The target, a head-tail connector protein from Bacillaceae: MATAEELLPEVKEWLRVDGDDENKTILTLLYSAKSILKGSGVPEVTDTDDKELFEQYKLAIFLCVTHFHENRIPVVTGMTAANLPFSLQSIILQLKAGALPHEPRET

The starting design, an 89-residue minibinder: SMTKEELLKEAKKALKEAKKADKKGKVSKKLIKKIAKLAKAAIKLRRKTNPAFRKNPAKQILLQILLSQAIKRNSVMALKMIIRFIESI

Structure prediction before any mutation:
């Protein structure tokens, strides 16, 4: 399971944040990123599913959080992928294509 | 073409360089291009050695895009991810 609390130390490294003063704010950004991905059709991925998919899911989360944090974006209810730069929207679309149930090969 | 061991050596060398550049607050375009080449080489090696990965172009494209964006945001963390990816090949 990759809860926001479990991701917090690694995302702080991505953000280059020292100390604990921003933890609550960063947790809010983590929750918001997970919600945006879920609303875009990317379900939460755990480390017991596909390890490569899990790492890609984590990276997508971290890139969203980094975007919000670097740009001092306040997180609001109802934010969607459409509120993100095209580069992040593209990542979400590709992650959706790789993560969604798809027709298995028929052999 | 580079072996897993050669690629890992080059990625670890680049990580040391990226850490120094990051401490100075200045990661050059040349270093960013070098890291991108390492990421592409790692993906090519995985494609060569893993039939399931080779047959999944969506996964290959996703990884390329993710690593490209990661490199732009934090070259040190991107290299750490690239190294873990190489180690898993």
């Amino acid at each position: 399971m990759a809860t926001a609390e479990e991701l917090l130390p690694e995302v702080k490294e991505w953000l280059r944040v020292d100390g604990d003063d921003e933890n609550k704010t960063i947790l809010t950004l983590l929750y918001s990123a997970k919600s945006i991905l879920k609303g875009s059709g990317v379900p939460e991925v755990t480390d017991t599913d596909d390890k490569e998919l899990f790492e890609q899911y984590k990276l997508a989360i971290f890139l969203c959080v980094t975007h919000f944090h670097e740009n001092r974006i306040p997180v609001v209810t109802g934010m969607t992928a459409a509120n993100l730069p095209f580069s992040l929207q593209s990542i979400i679309l590709q992650l959706k294509a790789g993560a969604l149930p798809h027709e298995p090969r028929e052999t | 073409s580079m072996t897993k061991e050669e690629l890992l050596k080059e990625a670890k060398k680049a990580l040391k360089e990226a850490k120094k550049a990051d401490k100075k607050g200045k990661v050059s375009k040349k270093l960013i291009k070098k890291i991108a080449k390492l990421a592409k080489a790692a993906i090519k090696l995985r494609r060569k050695t893993n039939p399931a990965f080779r047959k999944n172009p969506a996964k290959q494209i996703l990884l390329q895009i993710l690593l490209s964006q990661a490199i732009k945001r934090n070259s040190v963390m991107a290299l750490k991810m690239i190294i873990r990816f190489i180690e898993s090949i």

The site was largely helical, with a hydrophobic surface formed by target Trp14, Leu59, Leu63, Ile91 and Leu95. Around it lay target Arg16 and several acidic residues, including Glu10, Glu13, Glu52 and Glu70. The binder met this surface mainly through helices 4 and 5 and the loop between them. All structures and binding effects described here were computed, and would need testing by experiment. Each design was made from and compared with the best one so far, called the reference.

## Design 1: positions 46 and 73

The binder substitutions were Arg46 to Met in helix 2 and Arg73 to Glu in helix 4. Arg46 had formed a salt bridge with target Glu52, while Arg73 had paired with target Glu70 and rested on Thr66. The design was predicted to bind more weakly and could not be placed reliably. Removing both salt bridges and bringing a negative charge near Glu70 may have been responsible.

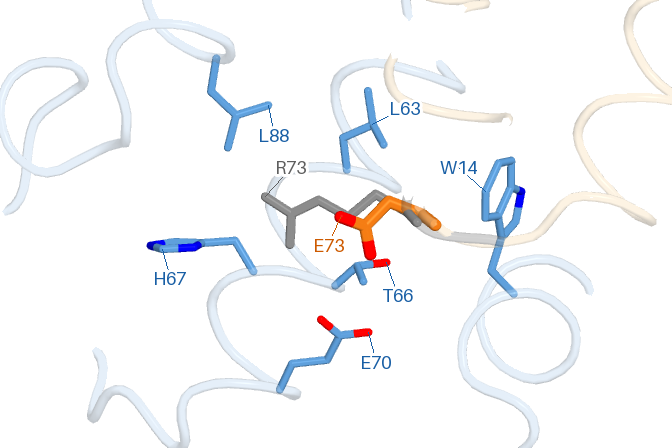
Arg73 to Glu, with the old side chain gray, the new one orange and target residues, including Thr66 and Glu70, blue. These views use one predicted model apiece and draw its polar contacts as dashes; the description keeps to bonds found in a majority of the models.

## Design 2: positions 59, 73 and 74

This design combined Lys59 to His, Arg73 to Tyr and Asn74 to Tyr. Lys59, in helix 4, had paired with target Asp50 and Glu52, and Arg73 with Glu70. The loop residue Asn74 had hydrogen-bonded to the backbone of target Trp14. The calculation disfavored the combination. No dependable pose emerged, so lost charge pairs and crowding by the tyrosines were only possible causes.

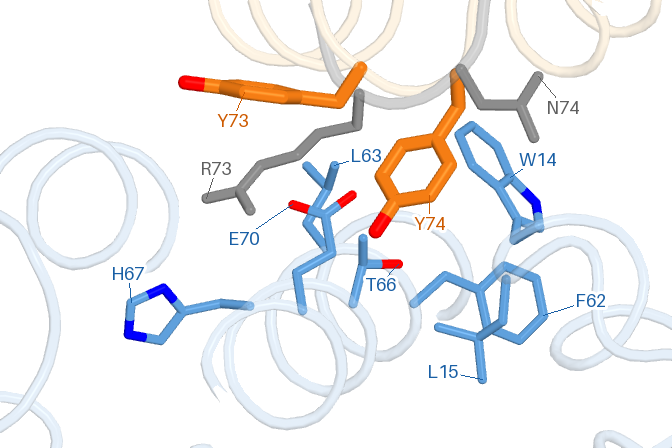
Asn74 to Tyr and Arg73 to Tyr, laid onto the earlier design's pose near target Trp14, Thr66 and Glu70.

## Design 3: positions 22, 62 and 73

Asp22 to Val, in helix 1, accompanied Leu62 to Ala and Arg73 to Gln in helix 4. Asp22 and Arg73 had formed salt bridges with target Arg16 and Glu70, respectively, and Leu62 had lain against target Gln56, Gln94 and Leu95. Predicted affinity was lower, and the binding geometry was uncertain. Reduced packing and lost salt bridges could both have contributed.

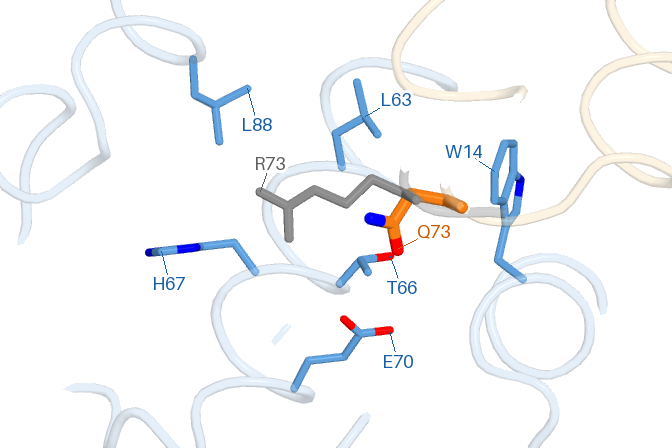
Arg73 to Gln beside target Thr66, His67 and Glu70.

## Design 4: positions 46 and 63

Arg46 to Asn replaced a partner of target Glu52, and Leu63 to Ala shortened a helix 4 residue that only grazed target Gln56. Predicted binding was about the same, and the starting design remained the reference. Both new residues made only marginal contact, suggesting that the Arg46 salt bridge contributed little.

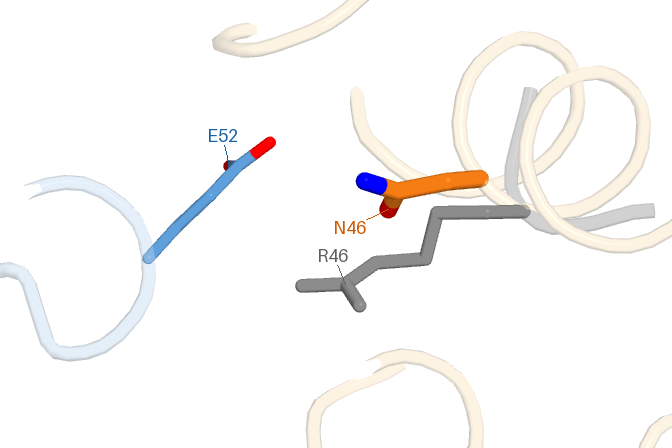
Arg46 to Asn opposite target Glu52.

## Design 5: position 73

Arg73 to His alone altered the residue that met target Thr66 and Glu70. The calculation showed no clear preference, and the substitution was not kept. His73 retained Thr66, packed against target Trp14 and made a backbone hydrogen bond with Arg16, which may have offset the missing salt bridge.

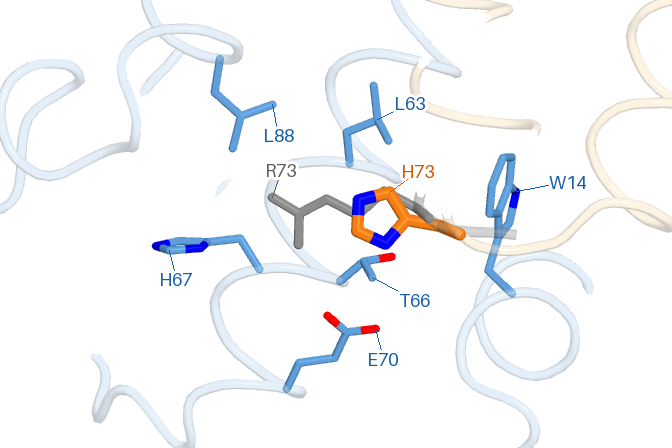
Arg73 to His among target Trp14, Thr66 and Glu70.

## Design 6: positions 63, 66 and 67

Helix 4 received Leu63 to Asn, Leu66 to Tyr and Leu67 to Gly. Leu66 had nestled among target Gln56, Leu59 and Ile91, whereas the other two leucines hardly reached the target. The modelled interface deteriorated, leaving no trustworthy pose. Tyrosine may have been too bulky for that space, and glycine may have destabilized the helix.

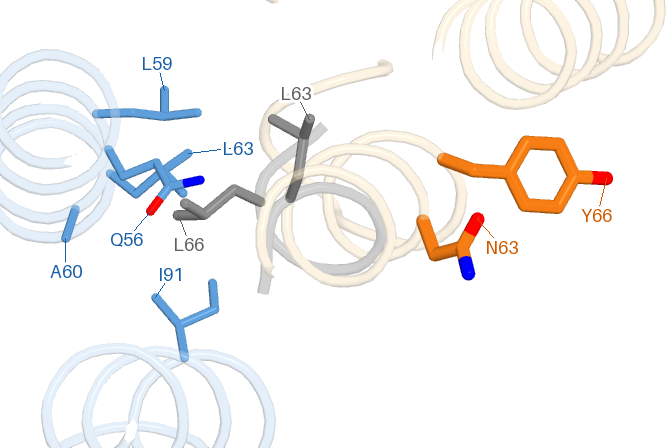
Leu66 to Tyr and Leu63 to Asn, overlaid on the earlier design's pose by target Gln56, Leu59 and Ile91.

## Design 7: position 81

Met81 to Gln changed a helix 5 residue that had packed against target Trp14 and Leu59. The design was predicted to bind more tightly and became the reference. Gln81 only brushed those residues and target Glu10 and Glu55, so the contacts did not explain the gain. A polar amide may have better suited this acidic border.

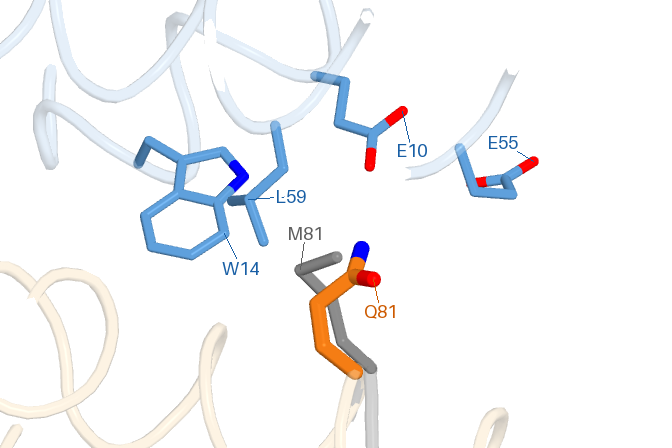
Met81 to Gln near target Glu10, Trp14, Glu55 and Leu59.

## Design 8: position 73

Arg73 to His was repeated with Gln81 present. Here the arginine had touched target Thr66 and His67 and paired with Glu70. Predicted affinity was lower, so arginine stayed. His73 kept Thr66 and made a backbone hydrogen bond with target Arg16, but lost His67 and held Glu70 through a hydrogen bond alone. Arginine's broader contact in this reference might explain why a previously neutral exchange now carried a cost.

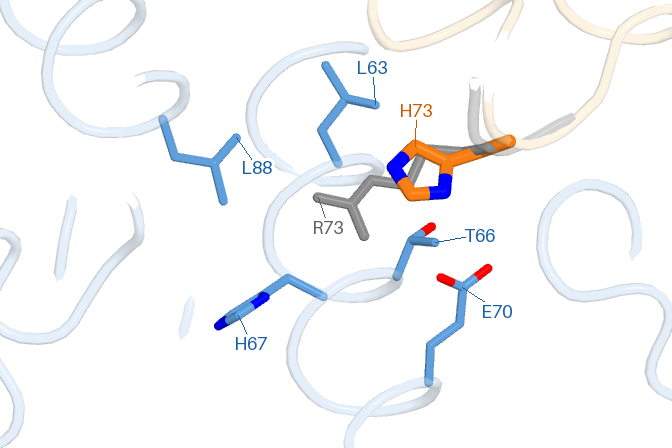
Arg73 to His facing target Thr66, His67 and Glu70.

## Design 9: positions 59, 65 and 69

Lys59 to Gln, Ile65 to Asn and Gln69 to Glu all fell in helix 4. Lys59 had paired with target Asp50, and Ile65 had touched target Ile91. Gln69 had contacted target Leu63 and Ile91 and hydrogen-bonded to Ser87. The design was predicted to bind far more tightly, and all three substitutions were carried forward.

Gln59 now hydrogen-bonded to target Gln56, Asn65 stayed on Ile91, and Glu69 kept its predecessor's contacts while adding target Leu88. The helix may have seated better, but these modest changes did not account for so large a gain, and no single substitution could be credited.

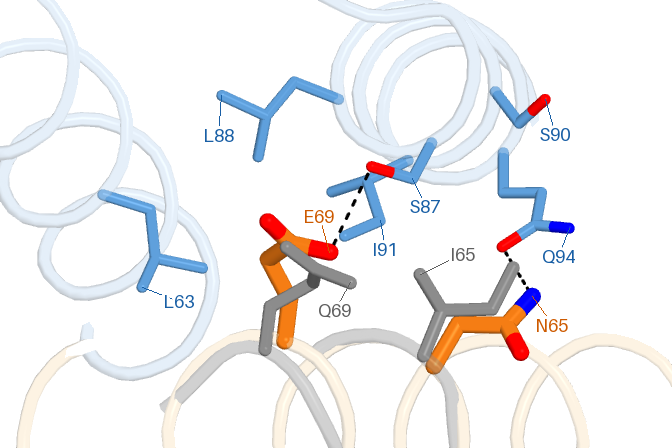
Gln69 to Glu and Ile65 to Asn along target Ser87, Leu88, Ile91 and Gln94.

## Design 10: positions 58 and 67

Ala58 to Val and Leu67 to Tyr enlarged two helix 4 residues that had lacked consistent target contact. The modelled interface improved, making this the reference. Val58 reached target Gln94 and Tyr67 lay against target Leu59, while binder Leu63 and Leu66 gained contact with target Gln56 and Ala60, respectively. The larger side chains probably filled unused space beside the existing interface.

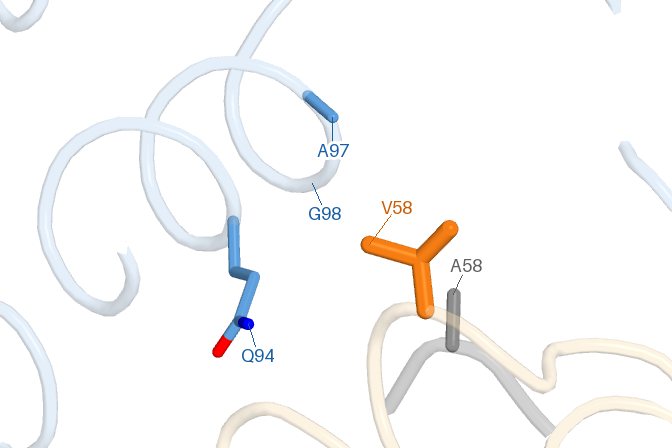
Ala58 to Val next to target Gln94, Ala97 and Gly98.

## Design 11: positions 46, 56 and 63

The substitutions were Arg46 to Ile, Asn56 to Lys and Leu63 to Val. Arg46 had paired with target Glu52, binder Leu63 had touched target Gln56, and the loop residue Asn56 had no regular partner. Predicted affinity was essentially unchanged, and the reference stood. Of the new residues, only Val63 even skimmed the target, again suggesting that the Arg46 salt bridge was dispensable.

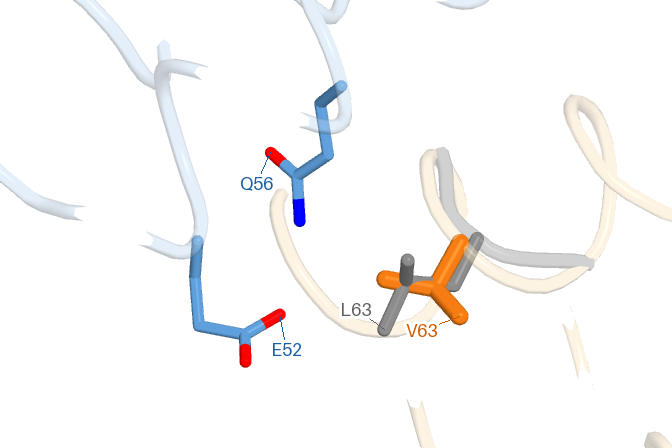
Leu63 to Val near target Glu52 and Gln56.

## Design 12: positions 65, 78 and 85

Asn65 to Glu came with Ala78 to Leu and Phe85 to Asp, the latter two in helix 5. Asn65 had touched target Ile91 and hydrogen-bonded to Gln94, while Ala78 and Phe85 had grazed target Trp14 and Glu52, respectively. The calculation rated the design about level with the reference, which was retained. Glu65 kept Ile91 and hydrogen-bonded to target Ser90 instead. Packing gains and losses elsewhere on helix 4 may have cancelled out.

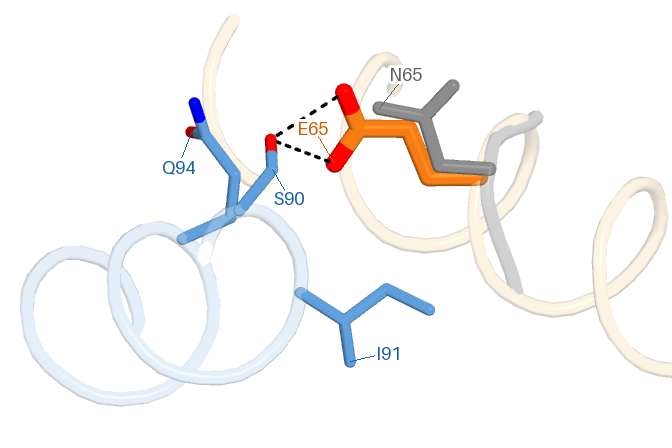
Asn65 to Glu beside target Ser90, Ile91 and Gln94.

## Design 13: position 62

Leu62 to Phe put an aromatic ring where leucine had met target Gln94 and Leu95. The substitution was disfavored by the calculation and was dropped. The ring additionally reached target Gln56 and Ile91, but binder Val58 lost Gln94, and binder Leu66 lost Ala60 and Ile91. In this setting, the extra bulk seemed to disturb neighboring packing.

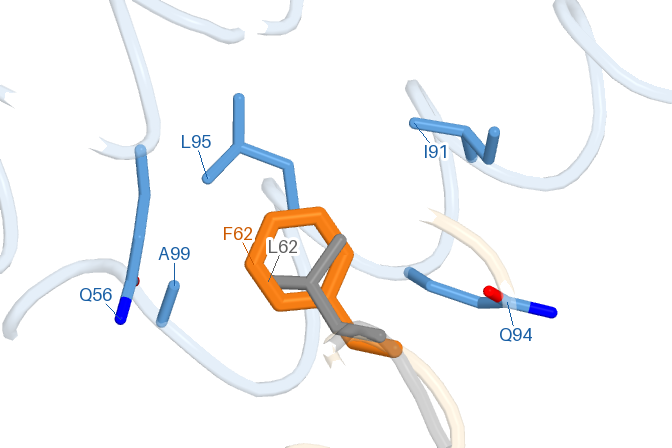
Leu62 to Phe among target Gln56, Ile91, Gln94 and Leu95.

## Design 14: positions 61, 62 and 77

Ile61 to Met and Leu62 to Phe in helix 4 were combined with Met77 to Phe in helix 5. Ile61 had brushed target Gln94, Leu62 had contacted Gln94 and Leu95, and Met77 had rested on target Glu13 and Trp14. Predicted affinity was higher, and the design became the reference.

Met61 packed against Gln94, and binder Phe62 added target Gln56, Ile91 and Ala99. Phe77 added target Glu10, Leu59 and Phe62, while binder Asn56, Val58 and Gln59 all engaged target Gly98. This wider coverage apparently outweighed lost contacts between Leu66 and target Ile91 and between Glu69 and target Ser87. Given design 13, the gain probably required Met61, Phe77 or both.

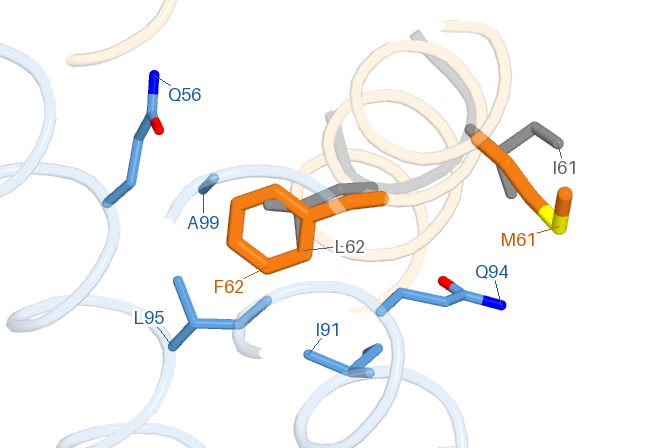
Leu62 to Phe and Ile61 to Met near target Gln94, Leu95 and Ala99.

## Design 15: position 62

Phe62 to Leu removed the binder ring that spanned target Gln56, Ile91, Gln94, Leu95 and Ala99, leaving Met61 and Phe77 in place. The design was predicted to bind more weakly, so phenylalanine stayed. Leucine reached only Gln94 and Leu95, and the contacts with target Gly98 disappeared, although Leu66 regained Ile91. The ring thus appeared useful when the rest of the binder could accommodate it.

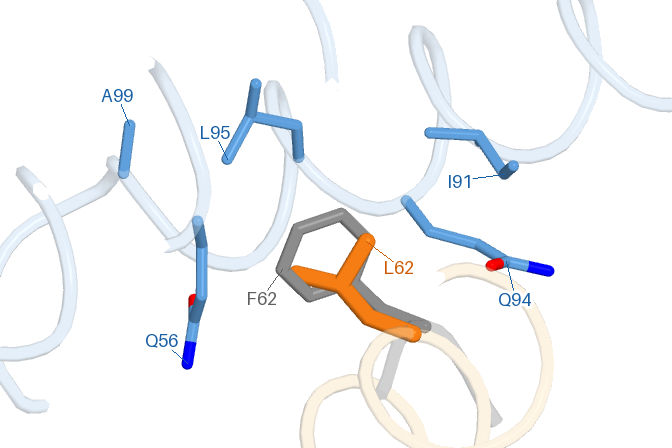
Phe62 to Leu among target Gln56, Ile91, Leu95 and Ala99.

## Design 16: positions 74, 81 and 84

Asn74 to Val, Gln81 to Ile and Arg84 to Tyr altered the loop and helix 5. Asn74 had hydrogen-bonded to target Arg16 and the Trp14 backbone. Gln81 and Arg84 had held target Glu55 through a hydrogen bond and a salt bridge, respectively. Predicted affinity was far lower, and no reliable binding mode was found. Losing these polar interactions was a plausible cause, though their separate contributions remained unknown.

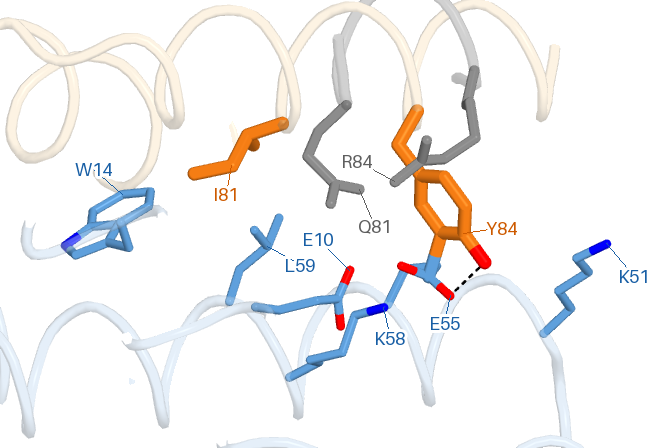
Gln81 to Ile and Arg84 to Tyr near target Glu10, Glu55 and Leu59.

## The resulting binder

Design 14 was the best overall and was predicted to bind far more tightly than the start. It carried the substitutions from designs 7, 9, 10 and 14.

Its sequence: SMTKEELLKEAKKALKEAKKADKKGKVSKKLIKKIAKLAKAAIKLRRKTNPAFRKNPVQQMFLQNLYSEAIKRNSVFALKQIIRFIESI

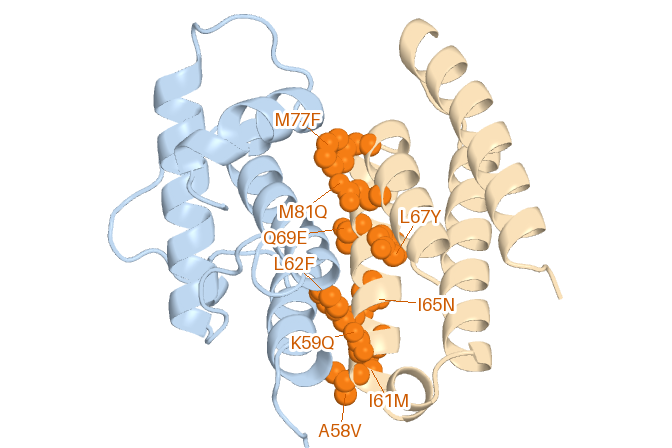
The whole final complex, with the target pale blue, the binder pale orange and side chains that differ from the start as orange spheres.

The predictions favored broad hydrophobic packing along binder helix 4. Val58, Met61 and Phe62 covered the target from Ile91 to Ala99, and Leu66 and Tyr67 met target Leu59. From helix 5, Phe77 extended that packing to target Trp14. Phenylalanine at binder position 62 was favored alongside Met61 and Phe77, but disfavored without them.

Around this core, the calculation favored polar binder residues: Gln59, Asn65 and Glu69 as a group, and Gln81 near target Glu55. Arginine was the safest choice at position 73, opposite target Glu70, whereas positions 46 and 63 tolerated some variation. Asn74, bonded to the target's Trp14 backbone, and Arg84, paired with Glu55, appeared worth preserving, although neither was changed alone. On the evidence of combined substitutions, the predictions argued against an acidic residue at 73, tyrosine at 66 together with glycine at 67, and especially hydrophobic replacement of the polar set at 74, 81 and 84.